# Designing a minibinder against an alanine acetyltransferase

The surface this binder covers on an alphaproteobacterial alanine acetyltransferase spans several β-strands, their neighbouring loops and one side of a helix. It mixes exposed tyrosines and small nonpolar side chains with acidic and basic groups.

Target sequence: MIARQLTLEDCQAVADLETQLFDGRFDAADLRALLGKPAFYGAVLPAADKPTTIHAYCLAYITSMQADIIAIGTDKTKQGRGFGRIILQHLIDVTEQQNVAEITLEVAADNMPARRLYDSCGFHVSGVRKNYYYRGENRCDAVIMVRQCDSAFP

Starting binder, 72 residues: RLREILRESDYPAMDVFLLPRGKRKGRTHYSARLVFYDEDNNPPALSPPLDLELTDDELREIKENGFLRVER

Predicted structure:
């Protein structure tokens, strides 16, 4: 199972996972529009036996000096198998190949599985955005996490 | 407002993207992410999430096109 860049053919499958996991923050049209932009980077982890089935995905903005993770998700029926780590490591490798200095993200303060994943991949808490997320009538803090690029080869 | 941000940045252009913050009463709330471009159209930098007041027309354009391009 090998992670690869997200293509136009993947947008509906990723949008379906966004609906499953995050109540449809990005639909297929949103993703297709983003693919045309120089800073946008998406990746998917397809099933080895059925390439149209997507186990995990990530969405990011990558610039010359920094990257920002917009989303990472794993199919609910496939969680607990290390797929989130695989897709996150893929993004880390891409950013290191491009000599990006750091990767940042925002994650809900109570999303402990995601926070543990990021921490295990070298991300550290750098701040908090109080009441950043809306959850119906309620609000939730966002934690800001940062990973410094470890460029072993110039 | 967006033109003022670009003017102060010293870059010739930027794209404005939306970052979803969740839903309240069926309406999605957003913050903005700015990606700046140099004279060669390379993106050297991006902003943190910003709580910008965007017009309804600006929001519609970003939703329809994926971004809003601002140039000097």
């Amino acid at each position: 199972m090998i992670a690869r860049q997200l293509t136009l053919e993947d947008c509906q499958a990723v949008a379906d996972l966004e609906t499953q996991l995050f109540d449809g923050r990005f639909d297929a049209a949103d993703l297709r529009a983003l693919l045309g932009k120089p800073a946008f980077y998406g990746a998917v982890l397809p099933a080895a036996d059925k390439p149209t089935t997507i186990h995990a995905y990530c969405l990011a903005y990558i610039t010359s000096m920094q990257a920002d993770i917009i989303a990472i998700g794993t199919d609910k029926t496939k969680q607990g198998r290390g797929f989130g780590r695989i897709i996150l490591q893929h993004l880390i490798d891409v950013t290191e190949q491009q000599n990006v200095a750091e990767i940042t993200l925002e994650v809900a303060a109570d999303n402990m599985p995601a926070r543990r994943l990021y921490d295990s991949c070298g991300f550290h808490v750098s701040g908090v955005r109080k009441n950043y997320y809306y959850r119906g009538e309620n609000r939730c803090d966002a934690v800001i996490m940062v990973r410094q690029c470890d460029s072993a080869f110039p | 407002r967006l033109r003022e941000i670009l003017r102060e940045s010293d870059y010739p252009a930027m794209d404005v993207f939306l970052l979803p913050r969740g839903k309240r009463k069926g309406r999605t709330h957003y913050s903005a992410r700015l990606v700046f471009y140099d004279e060669d159209n390379n993106p050297p930098a991006l902003s943190p999430p910003l709580d910008l007041e965007l017009t309804d027309d600006e929001l519609r354009e970003i939703k329809e096109n994926g971004f809003l391009r601002v140039e000097r």

All structures and binding changes here are computed by a model, and none is measured. Each variant is built from, and compared with, the best design so far, called the incumbent. Edits always refer to the binder.

## The binder's sheet and adjoining turns

What happens when p.Arg33Lys in strand 2 is paired with p.Pro49Trp in a loop?

Prediction: The pair is neutral, and the incumbent stays. Binder Lys33 keeps the salt bridge to target Asp68 but loses the one to Glu106. Binder Trp49 gives up proline's packing against target Glu106, Arg129 and Tyr132, instead touching Tyr61 and hydrogen-bonding to Asp68 and, through backbone, Arg129. Gains and losses may cancel.

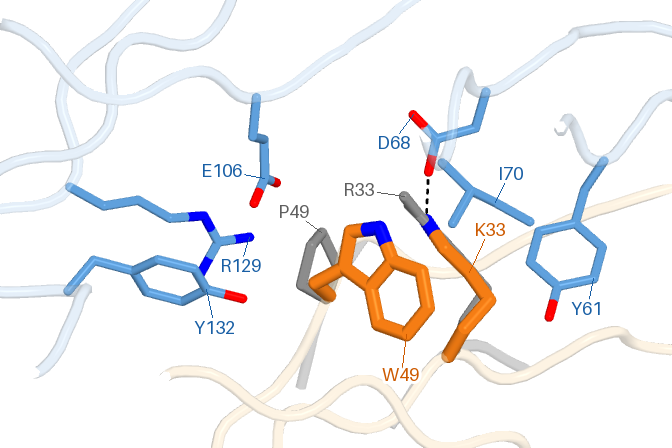
Edits p.Pro49Trp and p.Arg33Lys near target Tyr61, Asp68, Glu106, Arg129 and Tyr132, with old side chains gray, new ones orange and target residues blue. In every panel, a dashed line is a polar contact in that particular model; a bond that most other predictions lack is treated as absent in the text.

How does the binder fare with p.Tyr37His in strand 2 and p.Lys63Gln in helix 2?

Prediction: The edits are harmful and are dropped. In the incumbent, Tyr37 rests on target Pro38 and Lys63 pairs with target Asp30. A smaller ring and a lost charge could weaken both contacts, but the model cannot place this variant reliably, so the explanation is tentative.

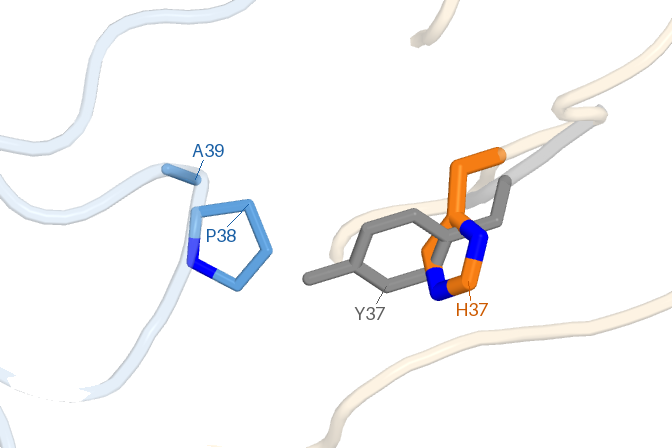
Edit p.Tyr37His near target Pro38 and Ala39, with the variant superimposed on the earlier design's pose.

What comes of p.Arg24His in strand 1 with p.Val35Ile in strand 2?

Prediction: Affinity is expected to be essentially unchanged, so neither is kept. Binder His24 stays against target Tyr134 and replaces arginine's salt bridge to Glu137 with a hydrogen bond. Binder Ile35 reaches target Ala39 and Tyr61, whereas valine only grazes the surface. The extra packing may offset the lost charge pair.

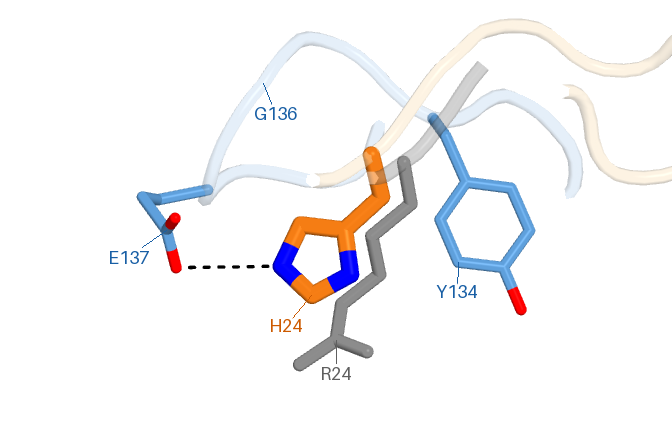
Edit p.Arg24His beside target Tyr134, Gly136 and Glu137.

What do two branched side chains, p.Arg21Val in strand 1 and p.Pro49Ile, do?

Prediction: They are harmless but bring no gain, and the incumbent stands. Binder Val21 loses arginine's hydrogen bond to the backbone of target Tyr132, but also removes a positive charge near Arg139. It packs along target Tyr132 to Tyr134 and preserves the main-chain pairing with Tyr134. Binder Ile49 touches the same residues as proline.

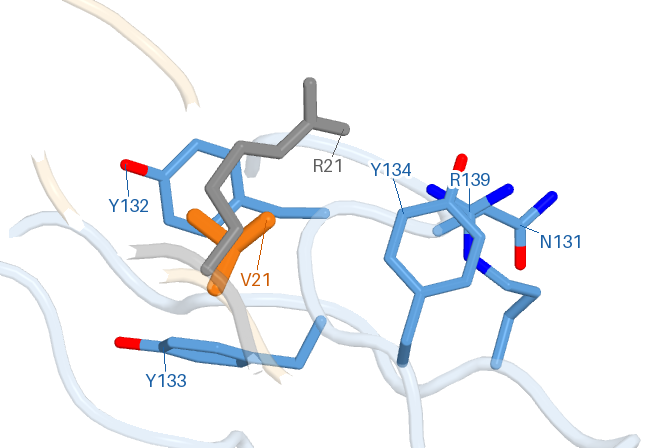
Edit p.Arg21Val beside target Asn131, Tyr132, Tyr133, Tyr134 and Arg139.

## The Lys37 rim and the binder's third strand

What follows from p.Phe67Ala, in the loop after helix 2?

Prediction: The modelled interface improves greatly, and this variant becomes the incumbent. Alanine touches target Lys37, as phenylalanine does. Binder Asn65 and Pro49 gain backbone hydrogen bonds to target Lys37 and Arg129 respectively, and binder Pro43 meets target Thr63. Removing the bulky ring probably lets the binder settle more comfortably.

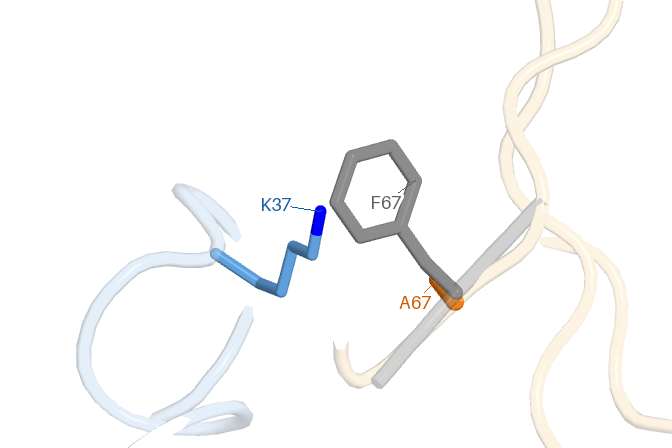
Edit p.Phe67Ala next to target Lys37.

What is the effect of p.Lys25Arg in a loop together with p.Leu46Gln in strand 3?

Prediction: The pair is beneficial and is carried forward. Binder Arg25 forms a salt bridge with target Glu137, which lysine hardly reaches. Binder Gln46 keeps leucine's packing on target Thr63 and Gln66, loses that on Asp68, and hydrogen-bonds to the backbone of Tyr61 and Gln66. An amide plausibly suits these exposed main-chain groups, though either edit could supply the gain.

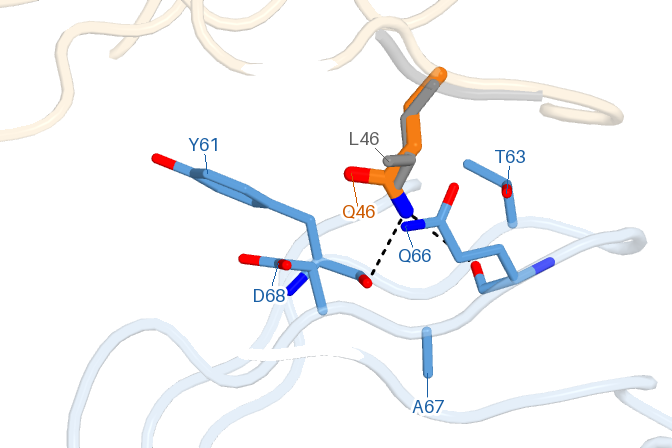
Edit p.Leu46Gln among target Tyr61, Thr63, Gln66, Ala67 and Asp68.

## Along the target's tyrosines

How does p.Arg21Phe perform alone?

Prediction: It is strongly deleterious and is discarded. Binder Phe21 touches only target Tyr133, losing the contacts with Tyr132 and the backbone pairing with Tyr134. Binder Lys23 also loses its backbone bond to target Gly136, and Arg24 its salt bridge to Glu137. Since valine preserves the Tyr134 pairing, the likely problem is a displaced strand more than the missing charge.

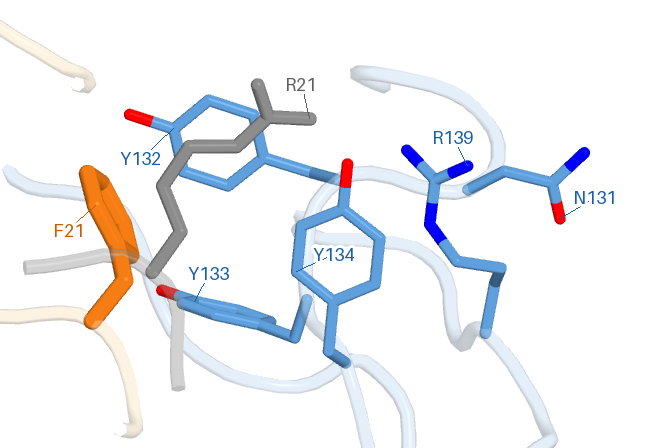
Edit p.Arg21Phe beside target Asn131, Tyr132, Tyr133, Tyr134 and Arg139.

What about two alanines, p.Ser31Ala in strand 2 and p.Pro44Ala in strand 3?

Prediction: Together they are expected to enhance affinity, and both join the incumbent. Binder Ala31 still packs on target Tyr132 without serine's hydrogen bond. Binder Ala44 retains backbone bonds to target Ser64 and Met65, while neighbouring Pro43 gains contact with target Pro38. Replacing proline frees a backbone NH and may ease strand pairing, but the edits are not tested separately.

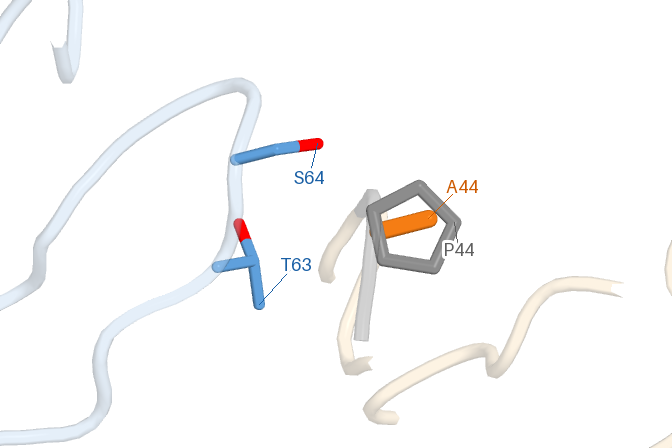
Edit p.Pro44Ala beside target Thr63 and Ser64.

What does a charge at position 31, p.Ala31Glu, bring?

Prediction: The modelled interface deteriorates sharply, so alanine stays. Binder Glu31 gains a salt bridge to target Arg129 and a hydrogen bond to Tyr132. However, binder Pro49 loses its packing on target Glu106 and Tyr132, and Lys23 loses a salt bridge to target Asp23. The longer, charged side chain may crowd a site that accommodates serine or alanine.

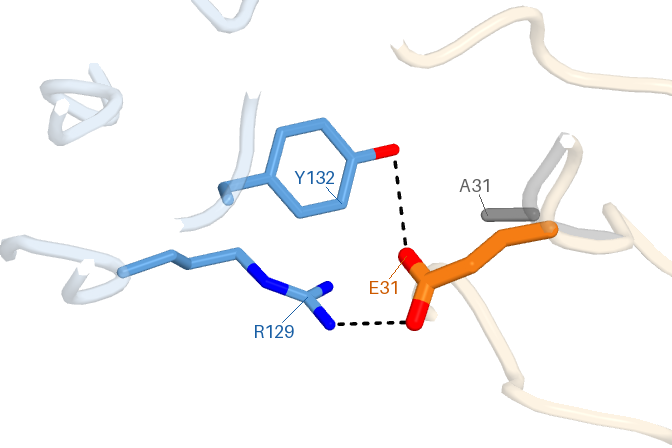
Edit p.Ala31Glu next to target Arg129 and Tyr132.

How do p.His29Val, p.Arg33Lys, p.Ala45Ser and p.Leu52His act together, across strands 2 and 3 and a loop?

Prediction: The set is helpful and forms the new incumbent. Binder Val29 keeps histidine's contact with target Tyr134, and Lys33 keeps the Asp68 salt bridge while giving up Glu106. Binder Ser45 packs on target Met65, which alanine only brushes, and position 52 remains off the interface. Binder Asp15 now pairs with target Lys37, and Thr28 and Tyr30 engage target Arg25, although Ala31 leaves target Tyr132. No single edit can be credited.

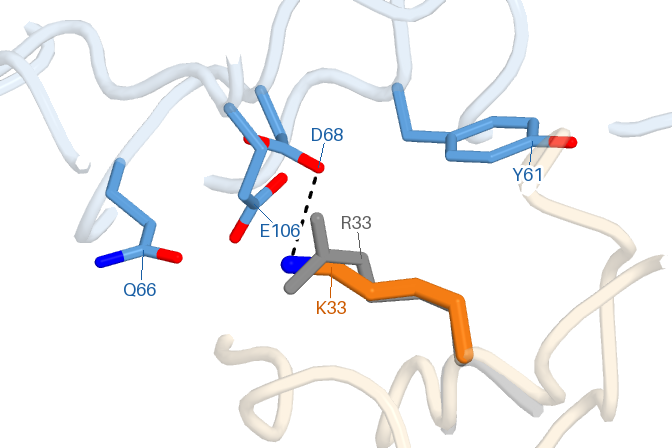
Edit p.Arg33Lys near target Tyr61, Gln66, Asp68 and Glu106.

## The binder's periphery

What results from p.Arg27Lys in strand 2 and p.Asn41Gly in a loop?

Prediction: The combination is neutral and is set aside. Neither residue at binder position 27 holds the target, and Gly41 loses only a glancing contact with target Pro38. Binder Ala44 gains a backbone bond to target Thr63, while Asp15 loses its salt bridge to target Lys37.

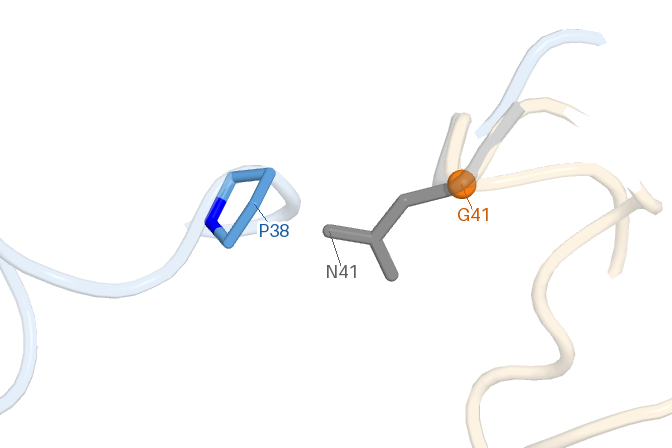
Edit p.Asn41Gly near target Pro38.

What happens with p.Asp10Gly in a loop and p.Asp57Glu in helix 2?

Prediction: The modelled interface holds about level, and the incumbent is retained. Neither position makes lasting contact with the target, before or after. The bridge from binder Asp15 to target Lys37 again disappears without evident cost, suggesting that it is dispensable.

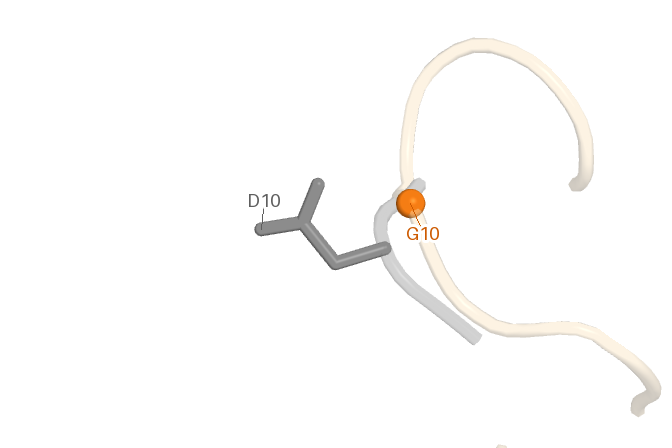
Edit p.Asp10Gly, with no target residue close enough to draw.

And p.Asp10Gly by itself?

Prediction: It is expected to reduce affinity greatly and is not adopted. Position 10 still makes no steady contact, yet binder Ser45 leaves target Met65 and Pro49 leaves target Glu106. Glycine might loosen the loop, but the contacts do not explain why the same edit is tolerated alongside p.Asp57Glu.

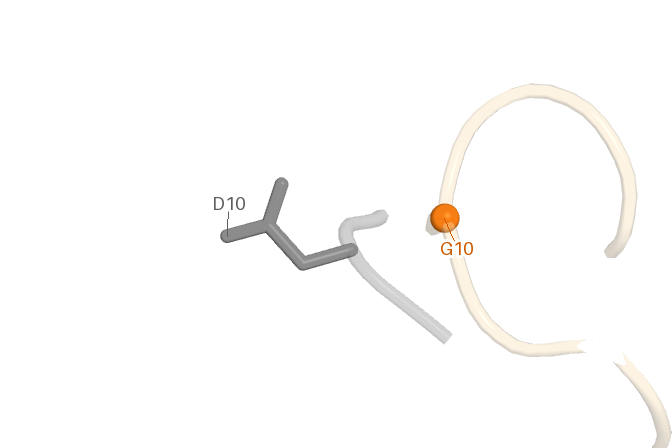
Edit p.Asp10Gly on its own, with no target residue near enough to show.

What does p.Arg72Asn do at the binder's C-terminus?

Prediction: The edit is harmless, offers no advantage and is left out. Neither side chain engages the target, which probably explains why removing the charge matters so little.

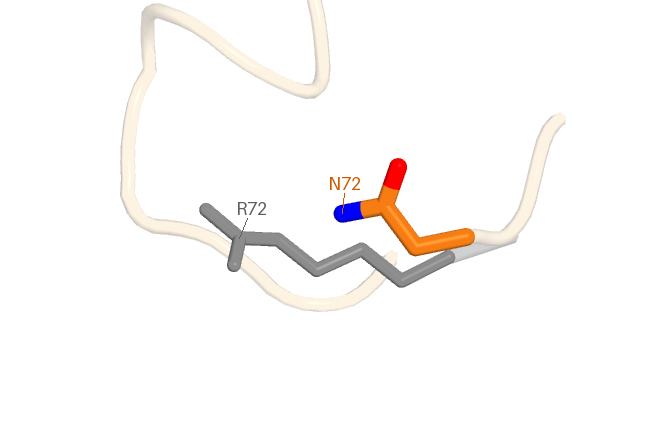
Edit p.Arg72Asn, with no target residue in drawing range.

## Across both flanks of the site

How do p.Tyr11Phe, p.Phe17Trp, p.Asn65Gly and p.Ala67Ser fare as a group?

Prediction: They are very harmful, and all are dropped. In strand 1, binder Trp17 keeps contact with target Lys37, Ala39 and Tyr61 but trades Leu34 for Phe40. Binder Ser67 loses alanine's contact with target Lys37, and positions 11 and 65 lose their faint contacts. Binder Ala44 and Ser45 also release target Met65. The larger ring may shift the binder, though the other edits could be responsible.

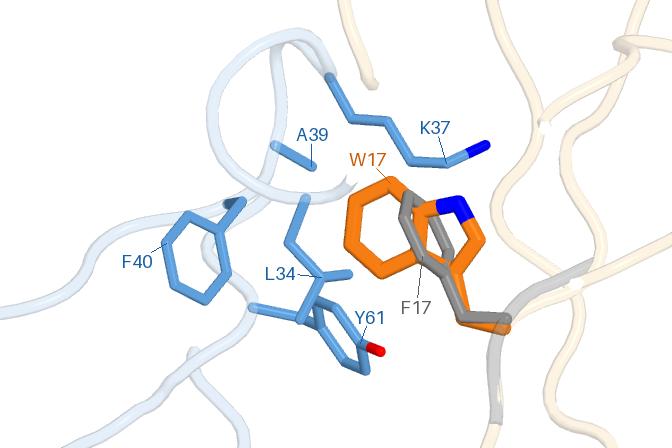
Edit p.Phe17Trp among target Leu34, Lys37, Ala39, Phe40 and Tyr61.

What is the outcome of p.Arg25His, p.Ala44Leu, p.Ser45Thr and p.Pro49Glu?

Prediction: The modelled interface deteriorates, leaving the incumbent in place. Binder His25 makes a hydrogen bond to target Glu137 in place of a salt bridge, while Leu44 and Thr45 largely preserve the strand 3 contacts. Binder Glu49 bonds to target Arg129 and Tyr132 but sits near the negative Glu106. That repulsion and the lost Glu137 bridge are both plausible costs.

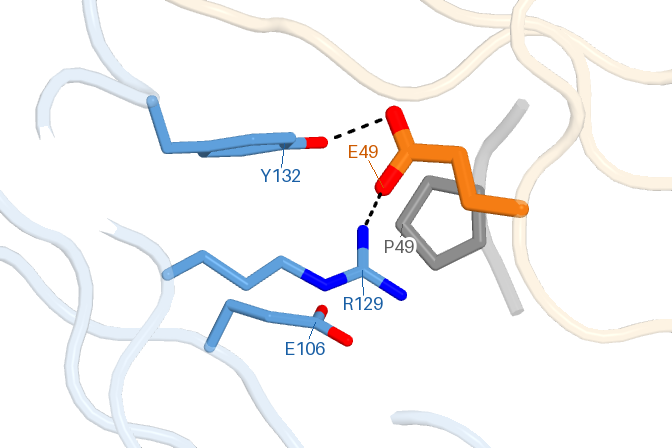
Edit p.Pro49Glu among target Glu106, Arg129 and Tyr132.

What changes with p.Glu58Gln in helix 2?

Prediction: Little changes in expected affinity, and glutamate stays. Neither the acid nor its amide has a stable partner on the target.

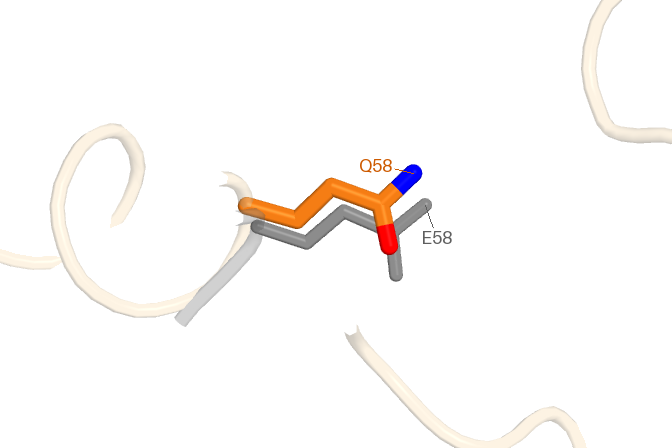
Edit p.Glu58Gln, with no target residue close enough to appear.

How does the sheet respond to p.Phe17Ile, p.Arg21Trp, p.Thr28Glu and p.Lys33Arg?

Prediction: The combination is deleterious and is not kept. Binder Ile17 retains only target Tyr61, losing Leu34, Lys37 and Ala39, and Leu18 loses its backbone bond to Tyr61. Binder Glu28 packs on target Arg25 as threonine does. Binder Arg33 regains target Glu106 but leaves Tyr61 and approaches the positive Arg129. Unlike phenylalanine, binder Trp21 preserves the pairing with target Tyr134, so bulk alone seems not to disrupt that strand. Thinner packing at position 17 is one possible cause.

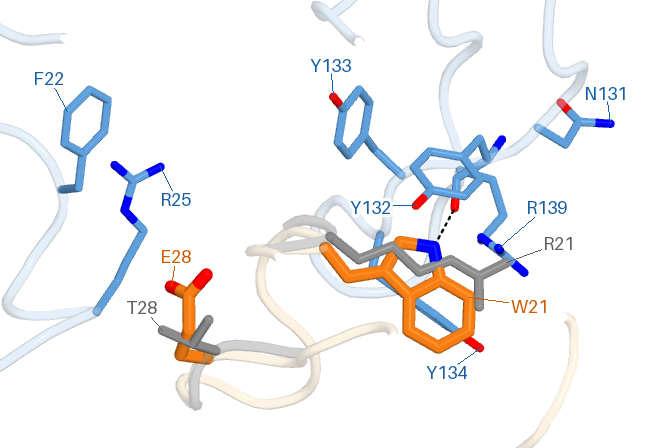
Edits p.Arg21Trp and p.Thr28Glu near target Phe22, Arg25, Tyr132, Tyr133, Tyr134 and Arg139.

What do p.Leu18Tyr and p.Arg24Asn, both in strand 1, produce?

Prediction: They are neutral, and the incumbent remains. Binder Tyr18 keeps the backbone bond to target Tyr61 and adds packing on Phe26 and Leu34. Binder Asn24 touches target Tyr134 just as arginine does, while Pro49 loses contact with target Arg129. The added aromatic packing brings no net benefit in this pairing.

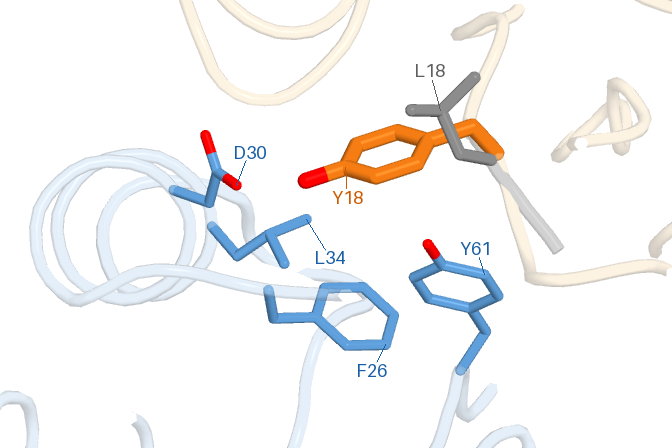
Edit p.Leu18Tyr near target Phe26, Asp30, Leu34 and Tyr61.

## The resulting complex

The best design carries p.Lys25Arg, p.His29Val, p.Ser31Ala, p.Arg33Lys, p.Pro44Ala, p.Ala45Ser, p.Leu46Gln, p.Leu52His and p.Phe67Ala. It is predicted to bind far better than the starting binder, with a confidently modelled interface.

Final sequence: RLREILRESDYPAMDVFLLPRGKRRGRTVYAAKLVFYDEDNNPASQSPPLDHELTDDELREIKENGALRVER

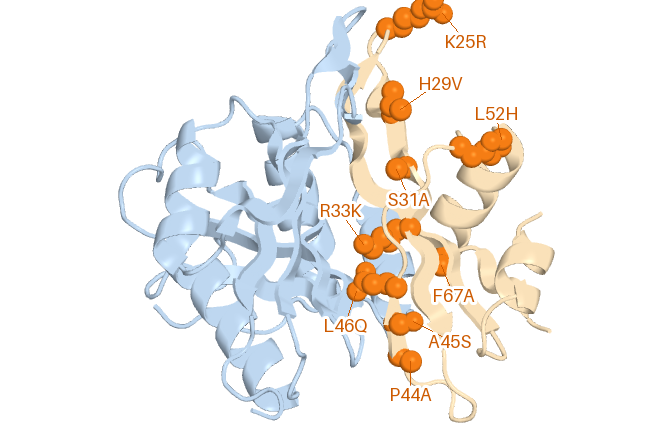
The whole final complex, with the target pale blue, the binder pale orange and side chains that differ from the start as orange spheres.

## What this target wants

The predictions favor backbone pairing at two places: binder positions 21 and 23 with target Tyr134 and Gly136, and binder positions 43 and 44 with target Ser64 and Met65. Arginine or valine at 21 maintains the Tyr134 pairing, and glutamine at 46 adds bonds to the target's main chain.

Nonpolar packing comes from binder Phe17 against target Leu34, Lys37, Ala39 and Tyr61, Pro20 against target Phe26, Tyr37 against target Pro38, and proline or isoleucine at 49 against target Tyr132. Positive side chains at binder positions 23, 25, 33 and 63 meet target Asp23, Glu137, Asp68 and Asp30 respectively. Small residues are favored at 31 and 67, with alanine at 67 giving the clearest single gain.

The predictions argue against phenylalanine at 21 or 67 and glutamate at 31. They also caution against glycine at 10 and, from combined edits only, against replacing Phe17, Tyr37 or Lys63 or placing an acid at 49. Above all, they favor side chains that fit without displacing neighbouring contacts, since a new salt bridge can accompany a much poorer modelled interface.